The antibody Fv studied here covers a surface of loops and short strands, plus the edge of a helix, on the DNA translocase FtsK from an unclassified Endozoicomonas. All structures and outcomes are computed predictions about that interface, not measurements.

Target sequence: TQEQEPEETELSKLEEARQLIREQTPGEMISVRFVKDSLKVGYPKAKHIIKQMEQMGLIAASGKSFIVNGE

Starting antibody: VH: QVQLVQSGAEVKKPGSSVKVSCKASGGSFNQLLFSWVRQAPGQGLEWMGGIIIVPNKTNYAQKFQGRVTITADESTSTAYMELSSLRSEDTAVYYCARYVQYDGTSPLTSIWGQGTMVTVSS VL: DIQMTQSPSTLSASVGDRVTITCRASQSINDKLAWYQQKPGKAPKLLIYKADNLQSGVPSRFSGSGSGTEFTLTISSLQPDDFATYYCQQFKKFSFTFGGGTKVEIK

Computed backbone of the complex, before any changes:
């Protein structure tokens, strides 16, 4: 059912996520919950967005948290 | 709890290199950002560069680009800064520092090593 | 790199004075600014983070304000322990530049 979500809606939330990360200090640790609450999405979508941000090099996993790489 | 302990003072000749170590102890090495900052006698603080250990992302101040290399070894909980082609104006105290902040709501932690004096003289 | 301009470079003041130190960024850094105190022979000590948050253990006479490009550190009533050099540092871009410092001296 994830494939039934409009791709444009997912791209809009990804762009919100990129802006959210730009507002954090490089080296700052963030969580799935932080992303979920900040973007006002469900937990599965927050995890998906996090994977996309990792693939883009914006964050890196560190245990249960993620490190902001900065720009 | 967490302490940053730096290697000892060094006296170097112009043209040589120096490598200063910064060992994190009293906690885990899961803080993933280290900065190196120097201060020449009577001068201000100067950010040289830093490393986000995972995914091993470094950046250097424009002034030091090409002369400074910052690395880390997770197995020994140690960060390193190497400055090459030393000149007399590189005489300074070199500090390592660590920055951690969680989710924008956690207090900023700024932990500094004790400093390492590097003297460059003929 | 973001340039941080600190003023004044030196400030003469008496115990009890209100002291104000200014830091300006060459571009917006939002609230990503810290203030440090440094005494001779010692590493800097964090006073204020994220522009206006007082670090634990720092006396309440210290306060910070500002956002964007202009920031202020204020000491409401200067004490003997406060004669030191003060630095700002930005944390917005991964090139964490410092201001040039402000030395607060006894008048």

Numbering is sequential along each chain. Antibody residues are marked heavy-chain or light-chain, and all others belong to the target. Each mutant is built from and compared with the baseline, the best design so far.

## Mutant 1

Does changing heavy-chain Pro55 to Phe and light-chain Lys32 to Arg weaken binding? The proline rests on target Ala60 and Asn69. The lysine touches Gln24 and hydrogen-bonds to Thr25 and the Glu23 backbone.

Result: No, predicted binding is far better, and this becomes the baseline. The phenylalanine spreads over Ile59, Ala60, Ile67, Val68 and Asn69, while the arginine trades the lysine's contacts for a salt bridge with Glu28. Covering a largely hydrophobic patch and pairing charges could both help.

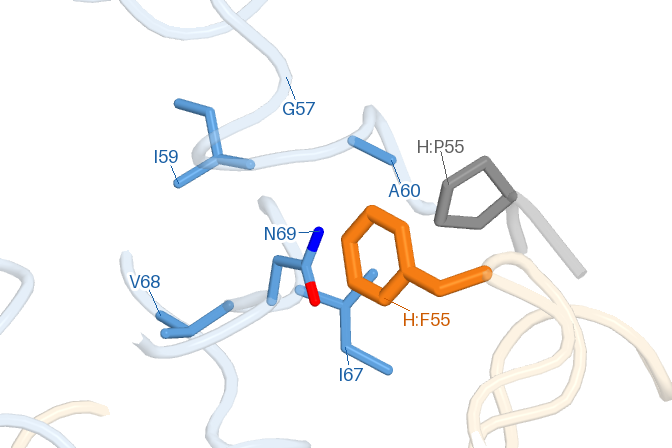
Heavy-chain Pro55 to Phe near target Ile59, Ala60, Ile67, Val68 and Asn69, with the old side chain gray, the new one orange and target residues blue. Only one of the repeated predictions is pictured each time, with dashes for its possible hydrogen bonds; the text counts only contacts that most of the models share.

## Mutant 2

What happens with heavy-chain Leu32 to Phe and heavy-chain Asp103 to Arg? The leucine has no steady contact. The aspartate lies against Ile30 and Phe34 and shares a backbone hydrogen bond with Met29.

Result: Predicted binding improves, and both substitutions are kept. The new ring reaches Met29. The arginine retains the aspartate's contacts, hydrogen-bonds to Gln24 and leans on Glu28. Added packing and the removal of an acid near Glu28 are both plausible causes.

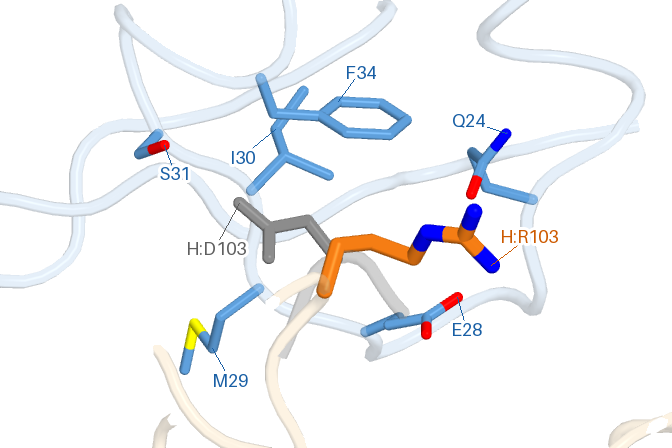
Heavy-chain Asp103 to Arg, with target Gln24, Glu28, Met29, Ile30 and Phe34.

## Mutant 3

Do heavy-chain Leu33 to Thr and light-chain Arg32 to Tyr make a better binder? The leucine sits against Gly27. The arginine hydrogen-bonds to Thr25 and forms a salt bridge with Glu28.

Result: No, it is predicted worse, so the baseline stands. The threonine only grazes Gly27, and some packing on Met29 disappears. The tyrosine hydrogen-bonds to Glu28 but cannot pair with its charge, which may be part of the cost.

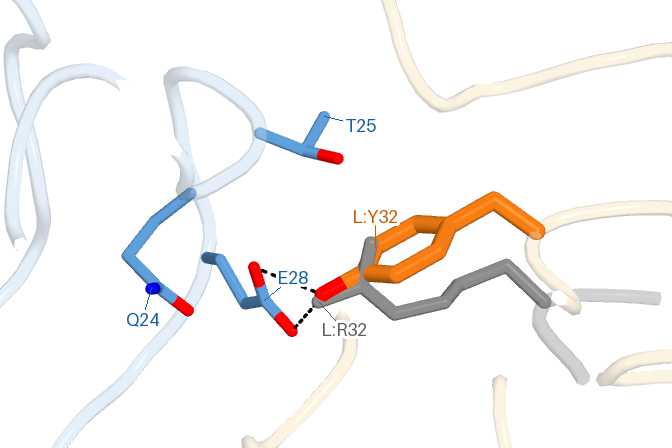
Light-chain Arg32 to Tyr, with target Gln24, Thr25 and Glu28.

## Mutant 4

Does changing heavy-chain Phe55 to Ser and heavy-chain Lys57 to Ala weaken binding? The ring covers the patch around Ile59 and Ile67. The lysine touches Pro26 and hydrogen-bonds to Asn69.

Result: Yes, predicted binding is far weaker, and neither is kept. The serine makes only a hydrogen bond to Asn69, which the alanine hardly reaches. Such small side chains probably leave the patch uncovered.

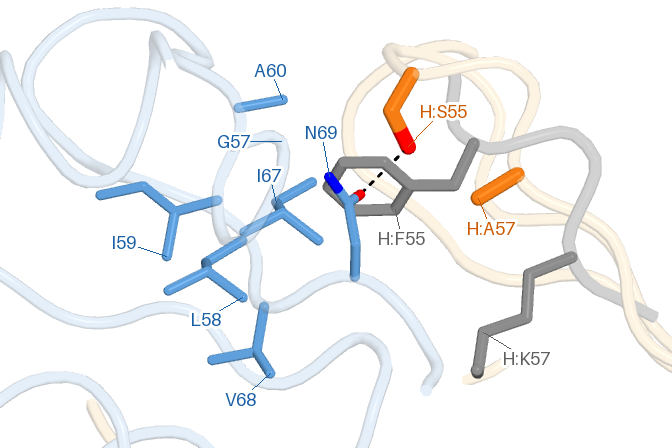
Heavy-chain Phe55 to Ser and Lys57 to Ala, with target Ile59, Ala60, Ile67 and Asn69.

## Mutant 5

What follows from heavy-chain Phe55 to Ile and heavy-chain Tyr102 to Glu? The phenylalanine lies across the Ile59 patch, and the tyrosine against Met29.

Result: Predicted binding deteriorates sharply, and the baseline stays. No reliable pose emerges, so contacts cannot explain the loss. Either ring may be needed against its hydrophobic partners.

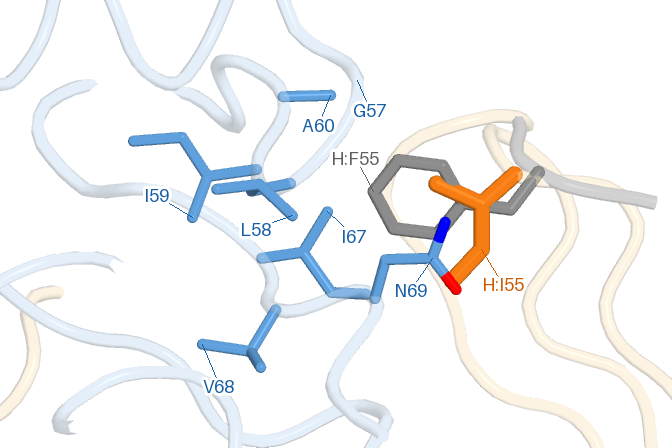
Heavy-chain Phe55 to Ile, laid onto the baseline's pose, with target Ile59, Ala60, Ile67 and Asn69.

## Mutant 6

Do heavy-chain Gln31 to Glu, heavy-chain Val100 to Thr and light-chain Phe91 to Leu make a better binder? The glutamine touches Ser62 and the valine Met29. The glutamine's backbone hydrogen-bonds to Ser62, and the phenylalanine's to Thr25.

Result: Yes, it is predicted better, and all three enter the baseline. The glutamate and threonine keep the old contacts, while the leucine only brushes Thr25. The contacts do not explain the gain.

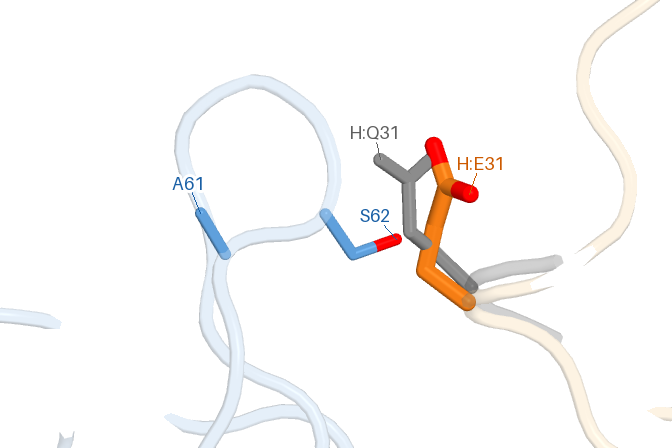
Heavy-chain Gln31 to Glu, with target Ala61 and Ser62.

## Mutant 7

Is binding weaker with heavy-chain Phe55 to Ile, Tyr102 to Glu and Arg103 to Asp? These positions cover the Ile59 patch, Met29, and the Glu28 to Phe34 stretch, respectively.

Result: Yes, it is predicted far weaker, and none is kept. The pose shifts: the isoleucine touches only Asn69, the glutamate has no steady partner, and the aspartate scarcely meets Met29. Lost rings and added acids near Glu28 probably both count.

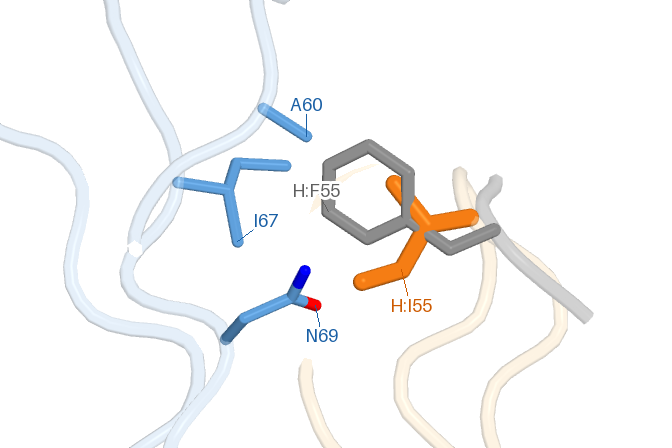
Heavy-chain Phe55 to Ile, with the old binder laid onto the new pose, near target Ala60, Ile67 and Asn69.

## Mutant 8

What happens with heavy-chain Thr100 to Gly and light-chain Phe96 to Leu? The threonine rests on Met29, and the phenylalanine on Thr25.

Result: Predicted binding falls steeply, leaving the baseline unchanged. Neither replacement holds a steady contact, probably because both lack the reach. Glycine may also loosen its loop.

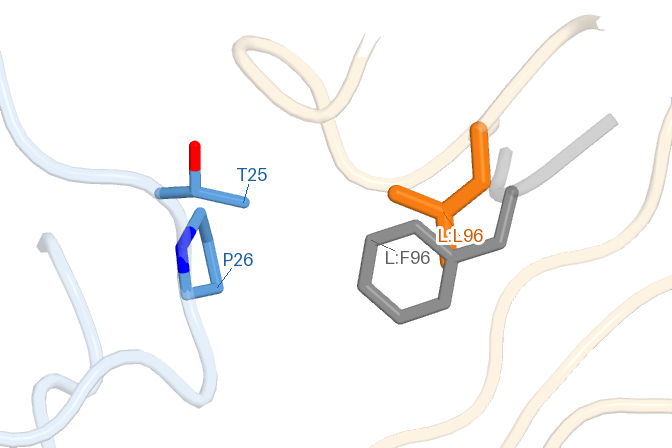
Light-chain Phe96 to Leu, with target Thr25 and Pro26.

## Mutant 9

Do heavy-chain Ile52 to Val, heavy-chain Phe55 to Leu and light-chain Phe94 to Leu make a better binder? The isoleucine touches Pro26, Gly27 and Ile67. The heavy-chain ring covers the Ile59 patch, and the light-chain ring Pro26.

Result: No, it is predicted far worse and is set aside. Without a dependable pose, the cause is uncertain. Every replacement is hydrophobic but smaller, suggesting that size and shape matter too.

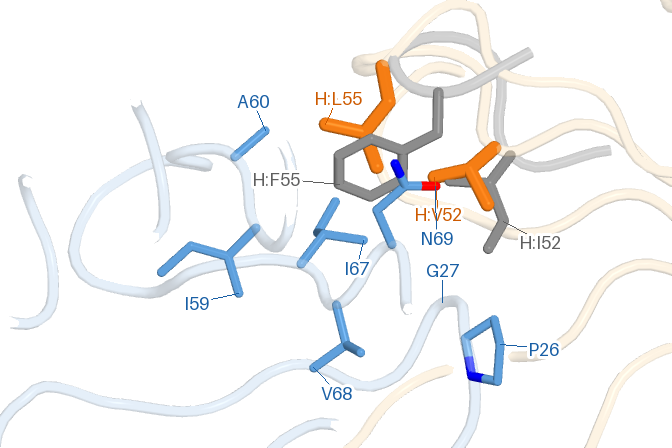
Heavy-chain Phe55 to Leu and Ile52 to Val, with target Pro26, Gly27, Ile59, Ala60 and Ile67.

## Mutant 10

Is binding weaker with heavy-chain Phe55 to Leu, light-chain Leu91 to Phe and light-chain Phe94 to Ile? The existing rings meet the Ile59 patch and Pro26, while the leucine grazes Thr25.

Result: Yes, it is predicted far weaker, and the baseline holds. The pose is again too uncertain to read. Restoring the original ring at light-chain 91 apparently cannot offset removing the other two.

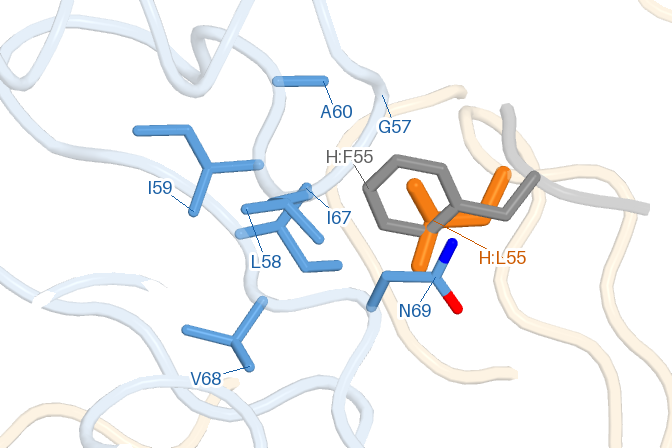
Heavy-chain Phe55 to Leu, laid onto the baseline's pose, with target Ile59, Ala60, Ile67 and Asn69.

## Mutant 11

What follows from heavy-chain Glu31 to Leu, heavy-chain Phe55 to Gln and light-chain Leu91 to Arg? The existing residues meet Ser62, the Ile59 patch and, faintly, Thr25.

Result: Predicted binding drops greatly, and none is carried forward. No trustworthy pose is available to show why. Polar glutamine may suit the hydrophobic patch poorly, though the other substitutions could contribute.

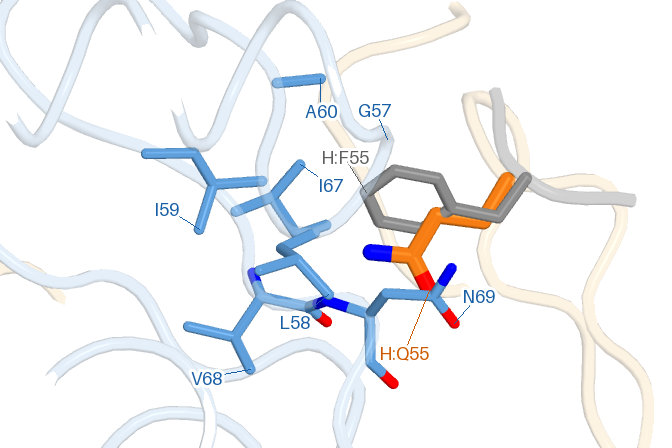
Heavy-chain Phe55 to Gln, laid onto the baseline's pose, with target Ile59, Ala60, Ile67 and Asn69.

## Mutant 12

Do heavy-chain Arg103 to Glu and light-chain Phe94 to Asp make a better binder? The arginine lies along Glu28, Ile30 and Phe34, with a backbone hydrogen bond to Met29. The ring sits on Pro26.

Result: No, it is predicted far worse, so the baseline remains. The glutamate keeps the Met29 bond and Phe34 contact but brings negative charge close to Glu28. The aspartate loses Pro26. Repulsion and lost packing are both likely costs.

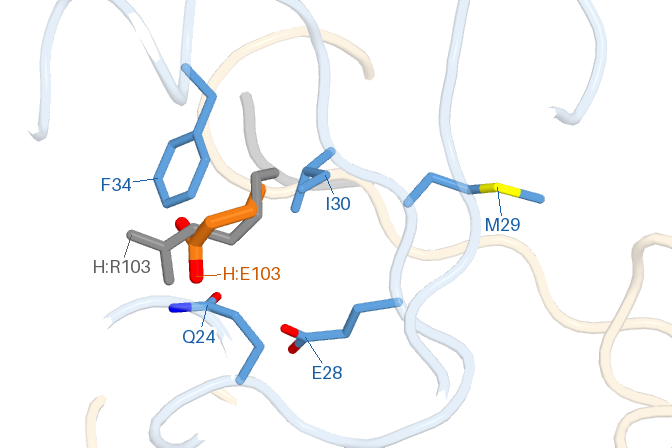
Heavy-chain Arg103 to Glu, with target Glu28, Met29, Ile30 and Phe34.

## Mutant 13

Does changing heavy-chain Glu31 to Asn and heavy-chain Arg103 to Gln weaken binding? The glutamate meets Ser62, and the arginine meets Glu28, Met29, Ile30 and Phe34.

Result: No, predicted binding is about level, and the baseline is retained. The asparagine keeps Ser62 and adds a hydrogen bond to the Ala61 backbone. The glutamine keeps only the Met29 bond and Phe34 contact. Positive charge seems dispensable here, unless the asparagine masks a loss.

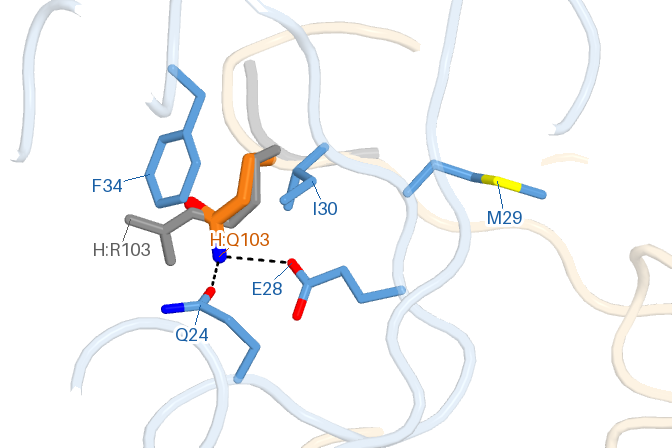
Heavy-chain Arg103 to Gln, with target Glu28, Met29, Ile30 and Phe34.

## Mutant 14

What happens with heavy-chain Phe32 to Ile and heavy-chain Arg103 to Pro? The ring rests on Met29. The arginine bonds to the Met29 backbone and touches Glu28, Ile30 and Phe34.

Result: Predicted binding worsens greatly, and neither is kept. The isoleucine leaves Met29 and just brushes Ile67. The proline preserves the packing but, lacking an amide hydrogen, loses the backbone bond. A weakened hold on Met29 is the likely reason.

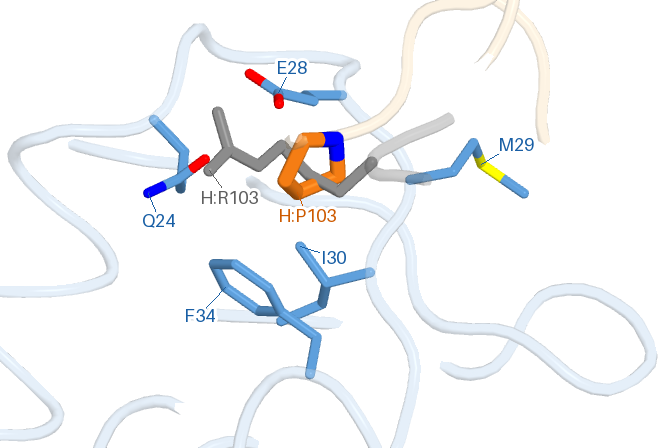
Heavy-chain Arg103 to Pro, with target Glu28, Met29, Ile30 and Phe34.

## Mutant 15

Do light-chain Leu91 to Val and light-chain Phe96 to Ile make a better binder? The leucine grazes Thr25, and the ring lies against it.

Result: No, it is predicted worse, and the baseline stays. The valine still grazes Thr25, but the isoleucine has no steady contact. As with leucine earlier, losing the ring's reach probably matters.

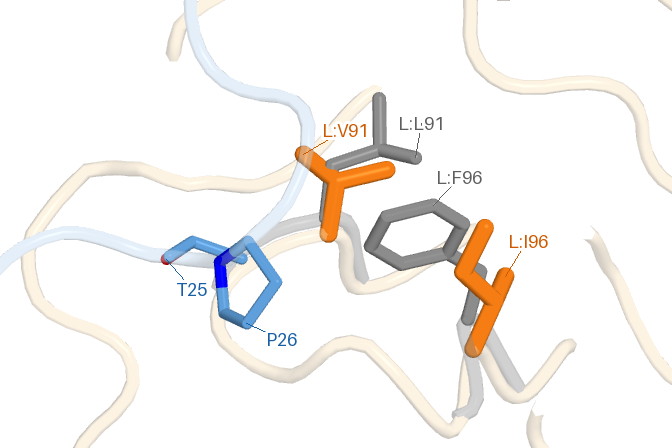
Light-chain Phe96 to Ile and Leu91 to Val, with target Thr25 and Pro26.

## What the target favors

Mutant 6 is the overall best, with a confidently modelled interface and far better predicted binding than the start. It carries heavy-chain Glu31, Phe32, Phe55, Thr100 and Arg103, and light-chain Arg32 and Leu91.

Final antibody: VH: QVQLVQSGAEVKKPGSSVKVSCKASGGSFNEFLFSWVRQAPGQGLEWMGGIIIVFNKTNYAQKFQGRVTITADESTSTAYMELSSLRSEDTAVYYCARYTQYRGTSPLTSIWGQGTMVTVSS VL: DIQMTQSPSTLSASVGDRVTITCRASQSINDRLAWYQQKPGKAPKLLIYKADNLQSGVPSRFSGSGSGTEFTLTISSLQPDDFATYYCQQLKKFSFTFGGGTKVEIK

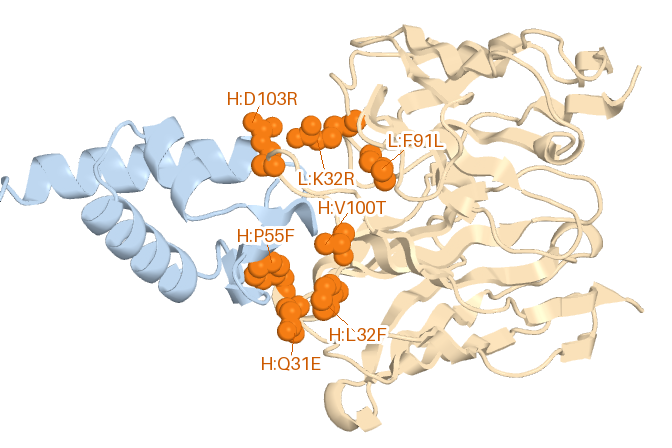
The whole final complex, with the target pale blue, the binder pale orange and side chains that differ from the start as orange spheres.

Substitutions always came in groups, so each position's role is inferred. The predictions most consistently favor a large aromatic ring at heavy-chain 55, over target Ile59, Ala60 and Ile67, with heavy-chain Ile52 and Lys57 alongside. They also favor surrounding Met29 with heavy-chain Phe32, Thr100 and Tyr102, and keeping light-chain Phe94 and Phe96 against Pro26 and Thr25.

Near Glu28, they favor arginine at light-chain 32 and a long, non-acidic residue at heavy-chain 103, such as arginine or glutamine, that preserves the backbone bond to Met29. Heavy-chain 31 appears to accept several polar residues beside Ser62. The predictions argue against shrinking the rings at heavy-chain 32, 55 and 102 or light-chain 94 and 96, placing acids near Glu28, and putting proline at heavy-chain 103.